Client: Which surface of the target, replication factor A protein 3 from Sporidiobolaceae, does this minibinder cover?

Consultant: Two binder helices lie over a largely hydrophobic face of the target's last helix and the loop after it, reaching nearby strands and the amino-terminal segment.

Client: The target sequence is: MDRPTPRVNAAKLAEYSTGKVVRIIGKVLSLENDQALLETSDKGQVTVKLMKDSNLADTFVEVIGKKSGDAVVTELSSQNLGESIDLELANKVVELTHAYPDVFPTNE

The starting binder, our first parent sequence, is: SLNIRKYIFFAKNSYDAFDEMFLQIMIIVLKAPGSSLKEKINQLKALAEKLKAARKQGKDVLVTVVEIDGRATITAEMKDPGEQ

A model of the two together, with the target as the first chain:
């Protein structure tokens, strides 16, 4: 019934199997035709394979996507978060959500 | 003069609703310029604790976020299922 989507940084993403859907906040480092490179909240890098009609445009974004390779996520949706987000704080929020599995259950 | 903004969120006791509400509140708190990093994390932790308690009790949650001069304060209330 519920479909929890865990919030991850690069280290946590490595712990999930290909095919799992995750949420990632990051800074867009580069934006190409069909992919974006994100700096994650733990200073890692994740490649996002963009959907055809992606609206990804801001410096900081949240991507919901399916893990499709080592440090690769295929976009299902995204949300633009503006030009200024404290990534250190965002990383602490990732840690917080994993510390509360009763609220933010993580499968895997 | 004081700049005051008020946000009201209601979430049914489900993983999706609590998660969506938490994201919206997180974005407001992350962008609040008048709060320190420690204040922001403590407020979000307190919200997570309230959501945990509501999950255990089968309660819905109403959350009010008040931003005064860029400082965000989160107040959460448990509600009986179906009550708003």
């Amino acid at each position: 019934m519920d479909r929890p989507t865990p919030r991850v940084n690069a280290a946590k993403l490595a712990e999930y199997s290909t095919g799992k859907v995750v949420r990632i906040i990051g800074k867009v480092l580069s934006l190409e035709n069909d992919q974006a490179l994100l700096e994650t909240s733990d200073k890692g890098q994740v490649t996002v394979k963009l959907m055809k009609d992606s609206n990804l445009a801001d410096t900081f974004v949240e991507v919901i996507g399916k893990k499709s390779g080592d440090a690769v996520v295929t976009e299902l949706s995204s949300q633009n978060l503006g030009e200024s987000i404290d990534l250190e704080l965002a990383n602490k929020v990732v840690e917080l959500t994993h510390a509360y599995p009763d609220v933010f259950p993580t499968n895997e | 003069s004081l700049n005051i903004r008020k946000y009201i969120f209601f979430a049914k006791n489900s993983y999706d609703a609590f998660d969506e509400m938490f994201l919206q509140i997180m974005i407001i708190v992350l962008k609040a310029p008048g709060s320190s990093l420690k204040e922001k994390i403590n407020q979000l932790k307190a919200l997570a604790e309230k959501l945990k308690a509501a999950r255990k009790q089968g309660k819905d949650v109403l959350v009010t976020v008040v931003e005064i001069d860029g400082r965000a304060t989160i107040t959460a209330e448990m509600k009986d299922p179906g009550e708003q």

Consultant: All structures and binding changes here are computational predictions, not experimental observations.

Client: The first candidate, D19F, replaces a binder aspartate that forms a salt bridge with target Arg7. What happens?

Consultant: It brings a large predicted loss. The binder can no longer be placed reliably, suggesting that the charge pair helps anchor it or that the ring fits poorly.

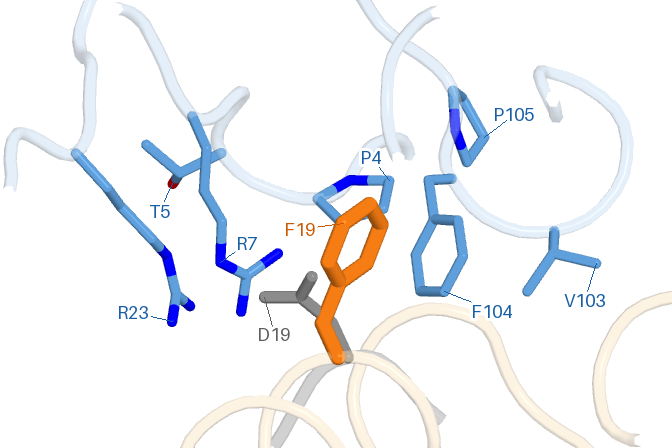
D19F near target Arg7 and Arg23, with the old side chain gray, the new one orange and target residues blue. Dashes in these pictures mark polar contacts in a single prediction; the description keeps to bonds found in a majority of the models.

Client: And Y15D? The tyrosine rests against target Asp2, Val103 and Pro105.

Consultant: Predicted binding is about the same. The aspartate only grazes target Pro4, so the ring's packing seems dispensable.

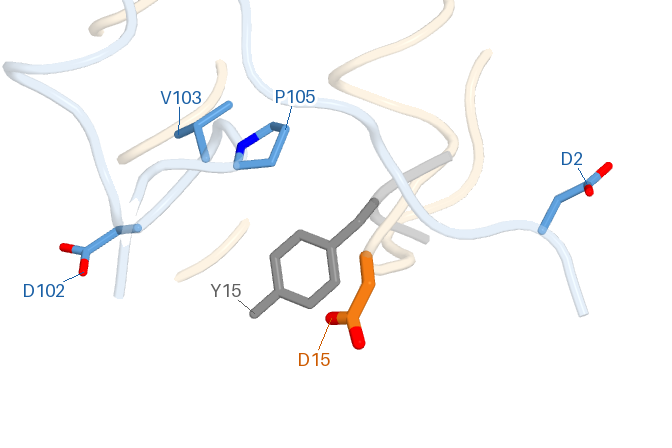
Y15D beside target Asp2, Val103 and Pro105.

Client: What about K40Q, where the lysine lies against target Leu89?

Consultant: The edit is expected to be neutral. Glutamine keeps that contact, which probably needs no positive charge.

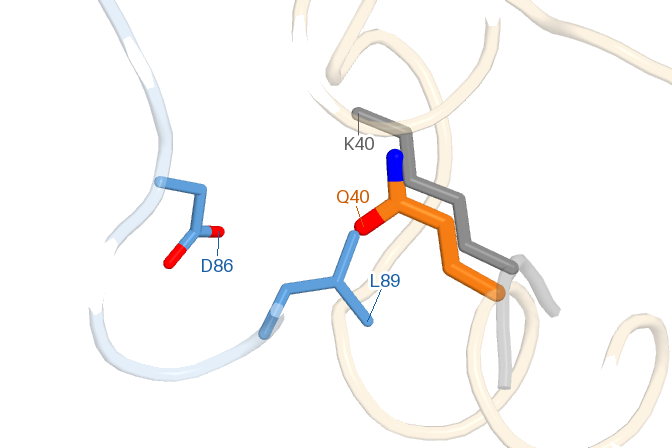
K40Q with target Asp86 and Leu89.

Client: Q57E changes a second-helix glutamine with no lasting target contact.

Consultant: No real change is predicted. Glutamate also stays clear of the target, presumably too distant to matter.

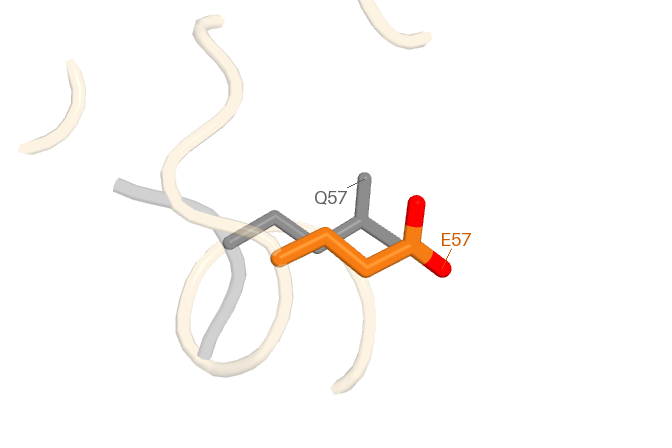
Q57E, with no target residue near enough to show.

Client: Y15R returns to the tyrosine on target Asp2, Val103 and Pro105.

Consultant: Expected binding stays level with the parent sequence. Arginine hydrogen-bonds to the backbone of target Phe104, apparently an even trade.

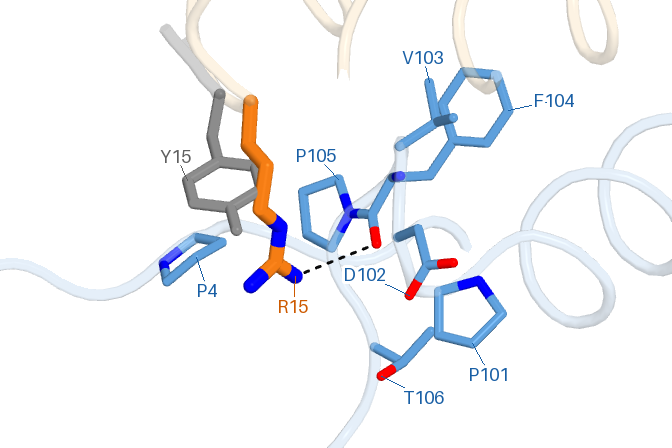
Y15R alongside target Val103, Phe104 and Pro105.

Client: In R55S, the original arginine hydrogen-bonds to the backbone of target Asp102. How does serine compare?

Consultant: It is predicted to weaken binding. Serine makes no stable contact, probably being too short to reach that loop from the second helix.

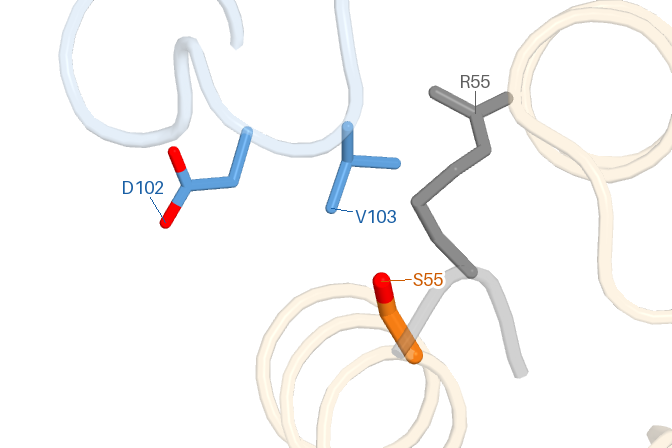
R55S opposite target Asp102 and Val103.

Client: What does K45L do, given that the lysine touches target Leu96?

Consultant: Predicted binding hardly moves. Leucine meets the same residue, so lysine's hydrocarbon stem may already suffice.

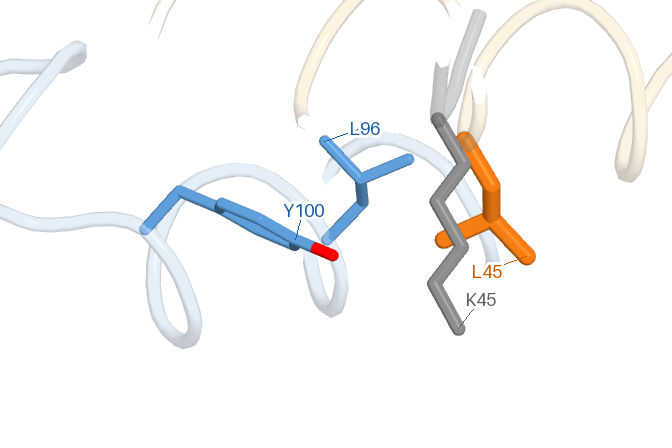
K45L near target Leu96 and Tyr100.

Client: And K45W, at that same contact with target Leu96?

Consultant: Neither a gain nor a loss is predicted. Tryptophan touches target Leu96 and Tyr100 and hydrogen-bonds to the latter, but added contacts need not yield a net benefit.

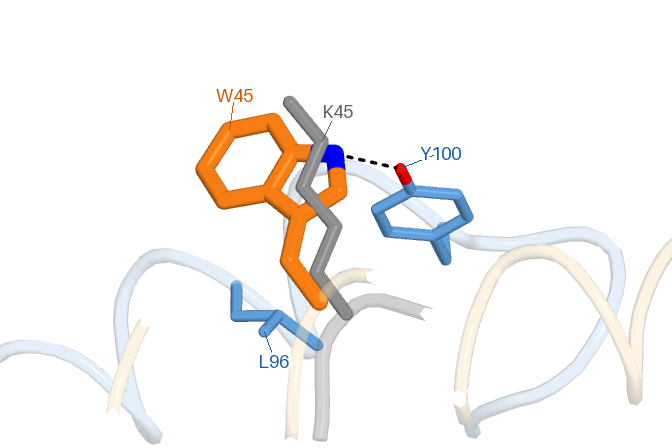
K45W near target Leu96 and Tyr100.

Client: V29M alters a first-helix valine that has no consistent contact with the target.

Consultant: That gives a large predicted gain and becomes the parent sequence. Methionine just brushes target Leu89, while binder Leu30 gains a backbone-to-backbone hydrogen bond with target Asp86. This end of the helix may seat better, though methionine's own contact hardly explains so large an effect.

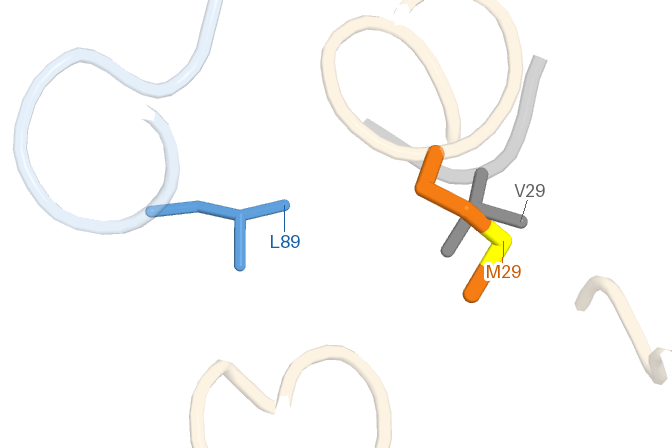
V29M beside target Leu89.

Client: F22L replaces a first-helix ring lying against target Phe104.

Consultant: This is expected to hurt. Leucine still reaches that residue, but the backbone bond between binder Leu30 and target Asp86 disappears. The larger ring may hold the helix in position.

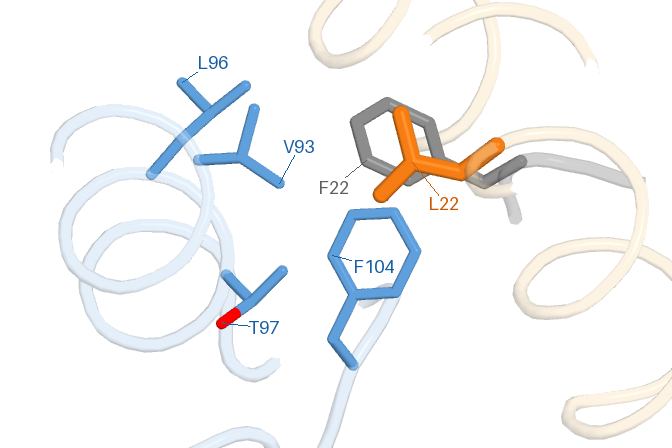
F22L among target Val93, Leu96, Thr97 and Phe104.

Client: How about Y15H? The tyrosine now contacts target Asp2, Pro4, Val103 and Pro105.

Consultant: The prediction is essentially unchanged. Histidine touches target Pro105 and hydrogen-bonds to the backbone of target Val103, perhaps offsetting hydrogen bonds lost by binder Lys31 and Arg55.

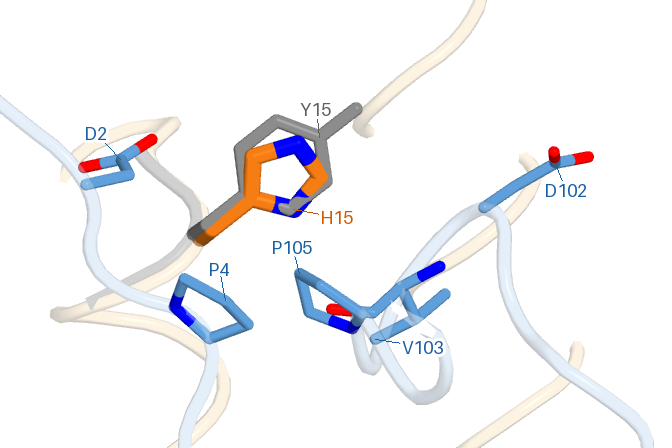
Y15H with target Asp2, Pro4, Val103 and Pro105.

Client: I41S swaps a second-helix isoleucine nestled against target Leu89 and Lys92.

Consultant: Binding is expected to hold steady. Serine keeps only the lysine contact, but binder Phe22 and Ala48 pick up target Leu96, which may compensate.

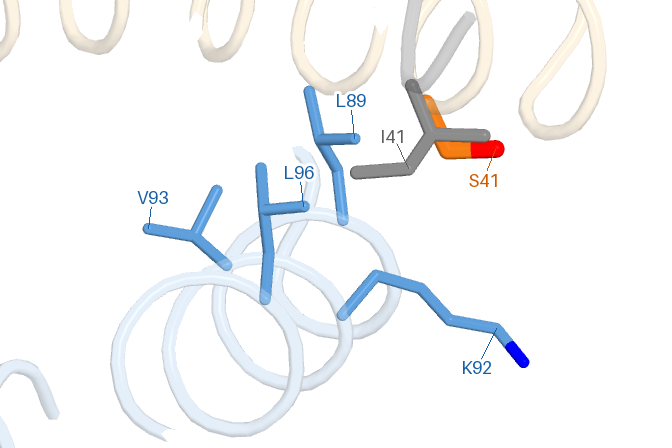
I41S facing target Leu89, Lys92 and Leu96.

Client: What of L30F? The leucine sits against target Ile85, Leu89 and Ala90, with its backbone bonded to target Asp86.

Consultant: The result is a predicted loss. Phenylalanine keeps the packing and reaches target Ile25, but binder Lys31 loses its hydrogen bond to target Leu81's backbone and its contact with target Ile85. The bulkier ring probably displaces its neighbor.

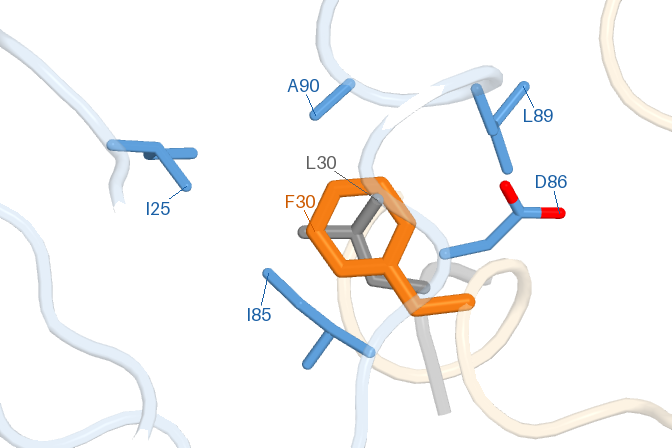
L30F amid target Ile25, Ile85, Leu89 and Ala90.

Client: D16A changes a first-helix aspartate that lightly touches target Asp2.

Consultant: It is expected to help, and joins V29M in the parent sequence. Alanine's contact is just as light, so the likely benefit is less repulsion between negative charges.

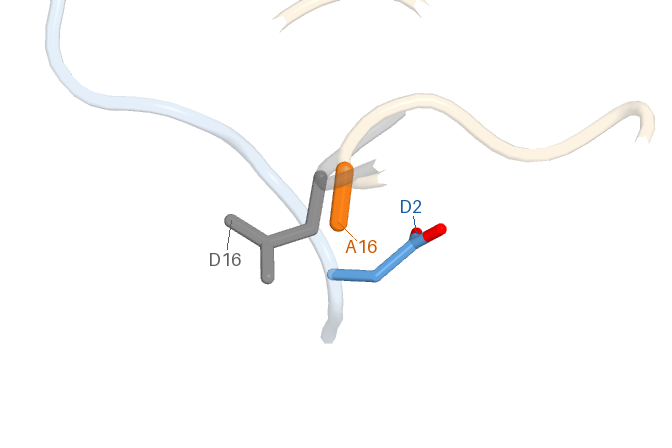
D16A next to target Asp2.

Client: And S14N, at a loop serine that skims target Asp2?

Consultant: Predicted affinity remains similar. Asparagine lies more fully against that aspartate, and binder Phe18 gains contacts with target Val103 and Phe104, apparently to little effect.

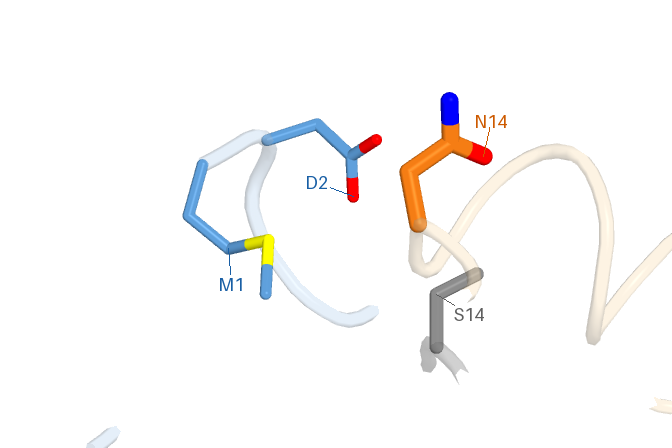
S14N near target Met1 and Asp2, with the old binder overlaid on the new pose.

Client: L23R replaces a first-helix leucine that only just reaches target Arg7, Arg23 and Glu62.

Consultant: This edit is predicted to strengthen binding and enters the parent sequence. The new arginine forms a salt bridge with target Glu62 and a hydrogen bond with target Gln79. These probably outweigh repulsion from the target's own Arg23 nearby.

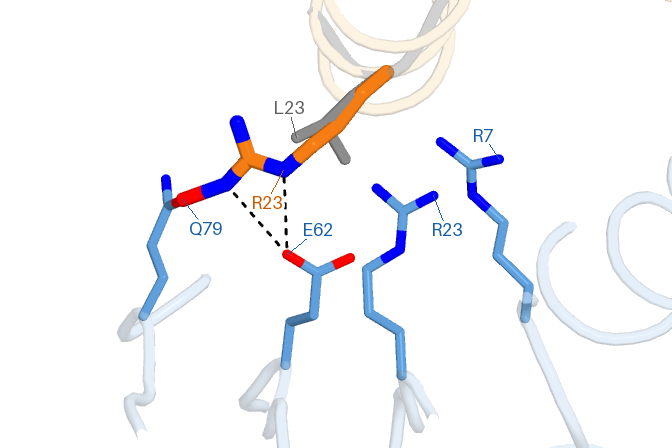
L23R with target Arg7, Arg23, Glu62 and Gln79.

Client: L30I revisits the leucine on target Ile85, Leu89 and Ala90.

Consultant: No appreciable change is expected. Isoleucine preserves those contacts and the backbone bond to target Asp86, although binder Lys40 loses its salt bridge there. A side chain of leucine's size seems to fit.

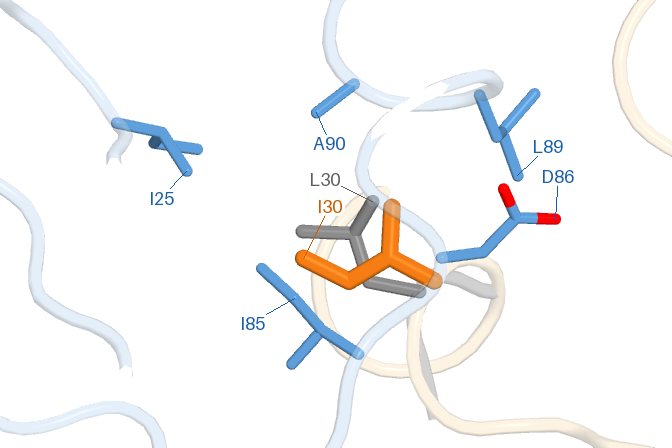
L30I among target Ile85, Asp86, Leu89 and Ala90.

Client: Which candidate ranks highest overall?

Consultant: The one carrying D16A/L23R/V29M, a large predicted gain over the start. Its sequence is: SLNIRKYIFFAKNSYAAFDEMFRQIMIIMLKAPGSSLKEKINQLKALAEKLKAARKQGKDVLVTVVEIDGRATITAEMKDPGEQ

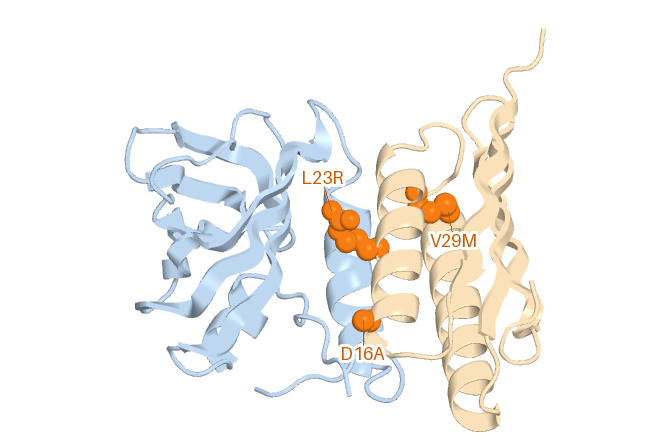
The final complex, with the target pale blue, the binder pale orange and the D16A/L23R/V29M side chains as orange spheres.

Client: So what does this target want from a binder?

Consultant: The predictions favor a hydrophobic center with matched charges around it. On the binder's first helix, that means aromatic Phe22 against target Phe104, methionine at 29, and leucine or isoleucine at 30. Alongside, they favor binder Asp19 paired with target Arg7, binder Arg23 paired with target Glu62, and uncharged alanine at 16 near target Asp2. The second helix covers target Leu89, Leu96 and Tyr100. Arginine is preferred to serine at binder position 55, although its hydrogen bond is absent from the final model.

Binder positions 14, 15, 40, 41, 45 and 57 tolerate the edits tried. The predictions argue against phenylalanine at 19 or 30, and against shrinking Phe22 to leucine or Arg55 to serine.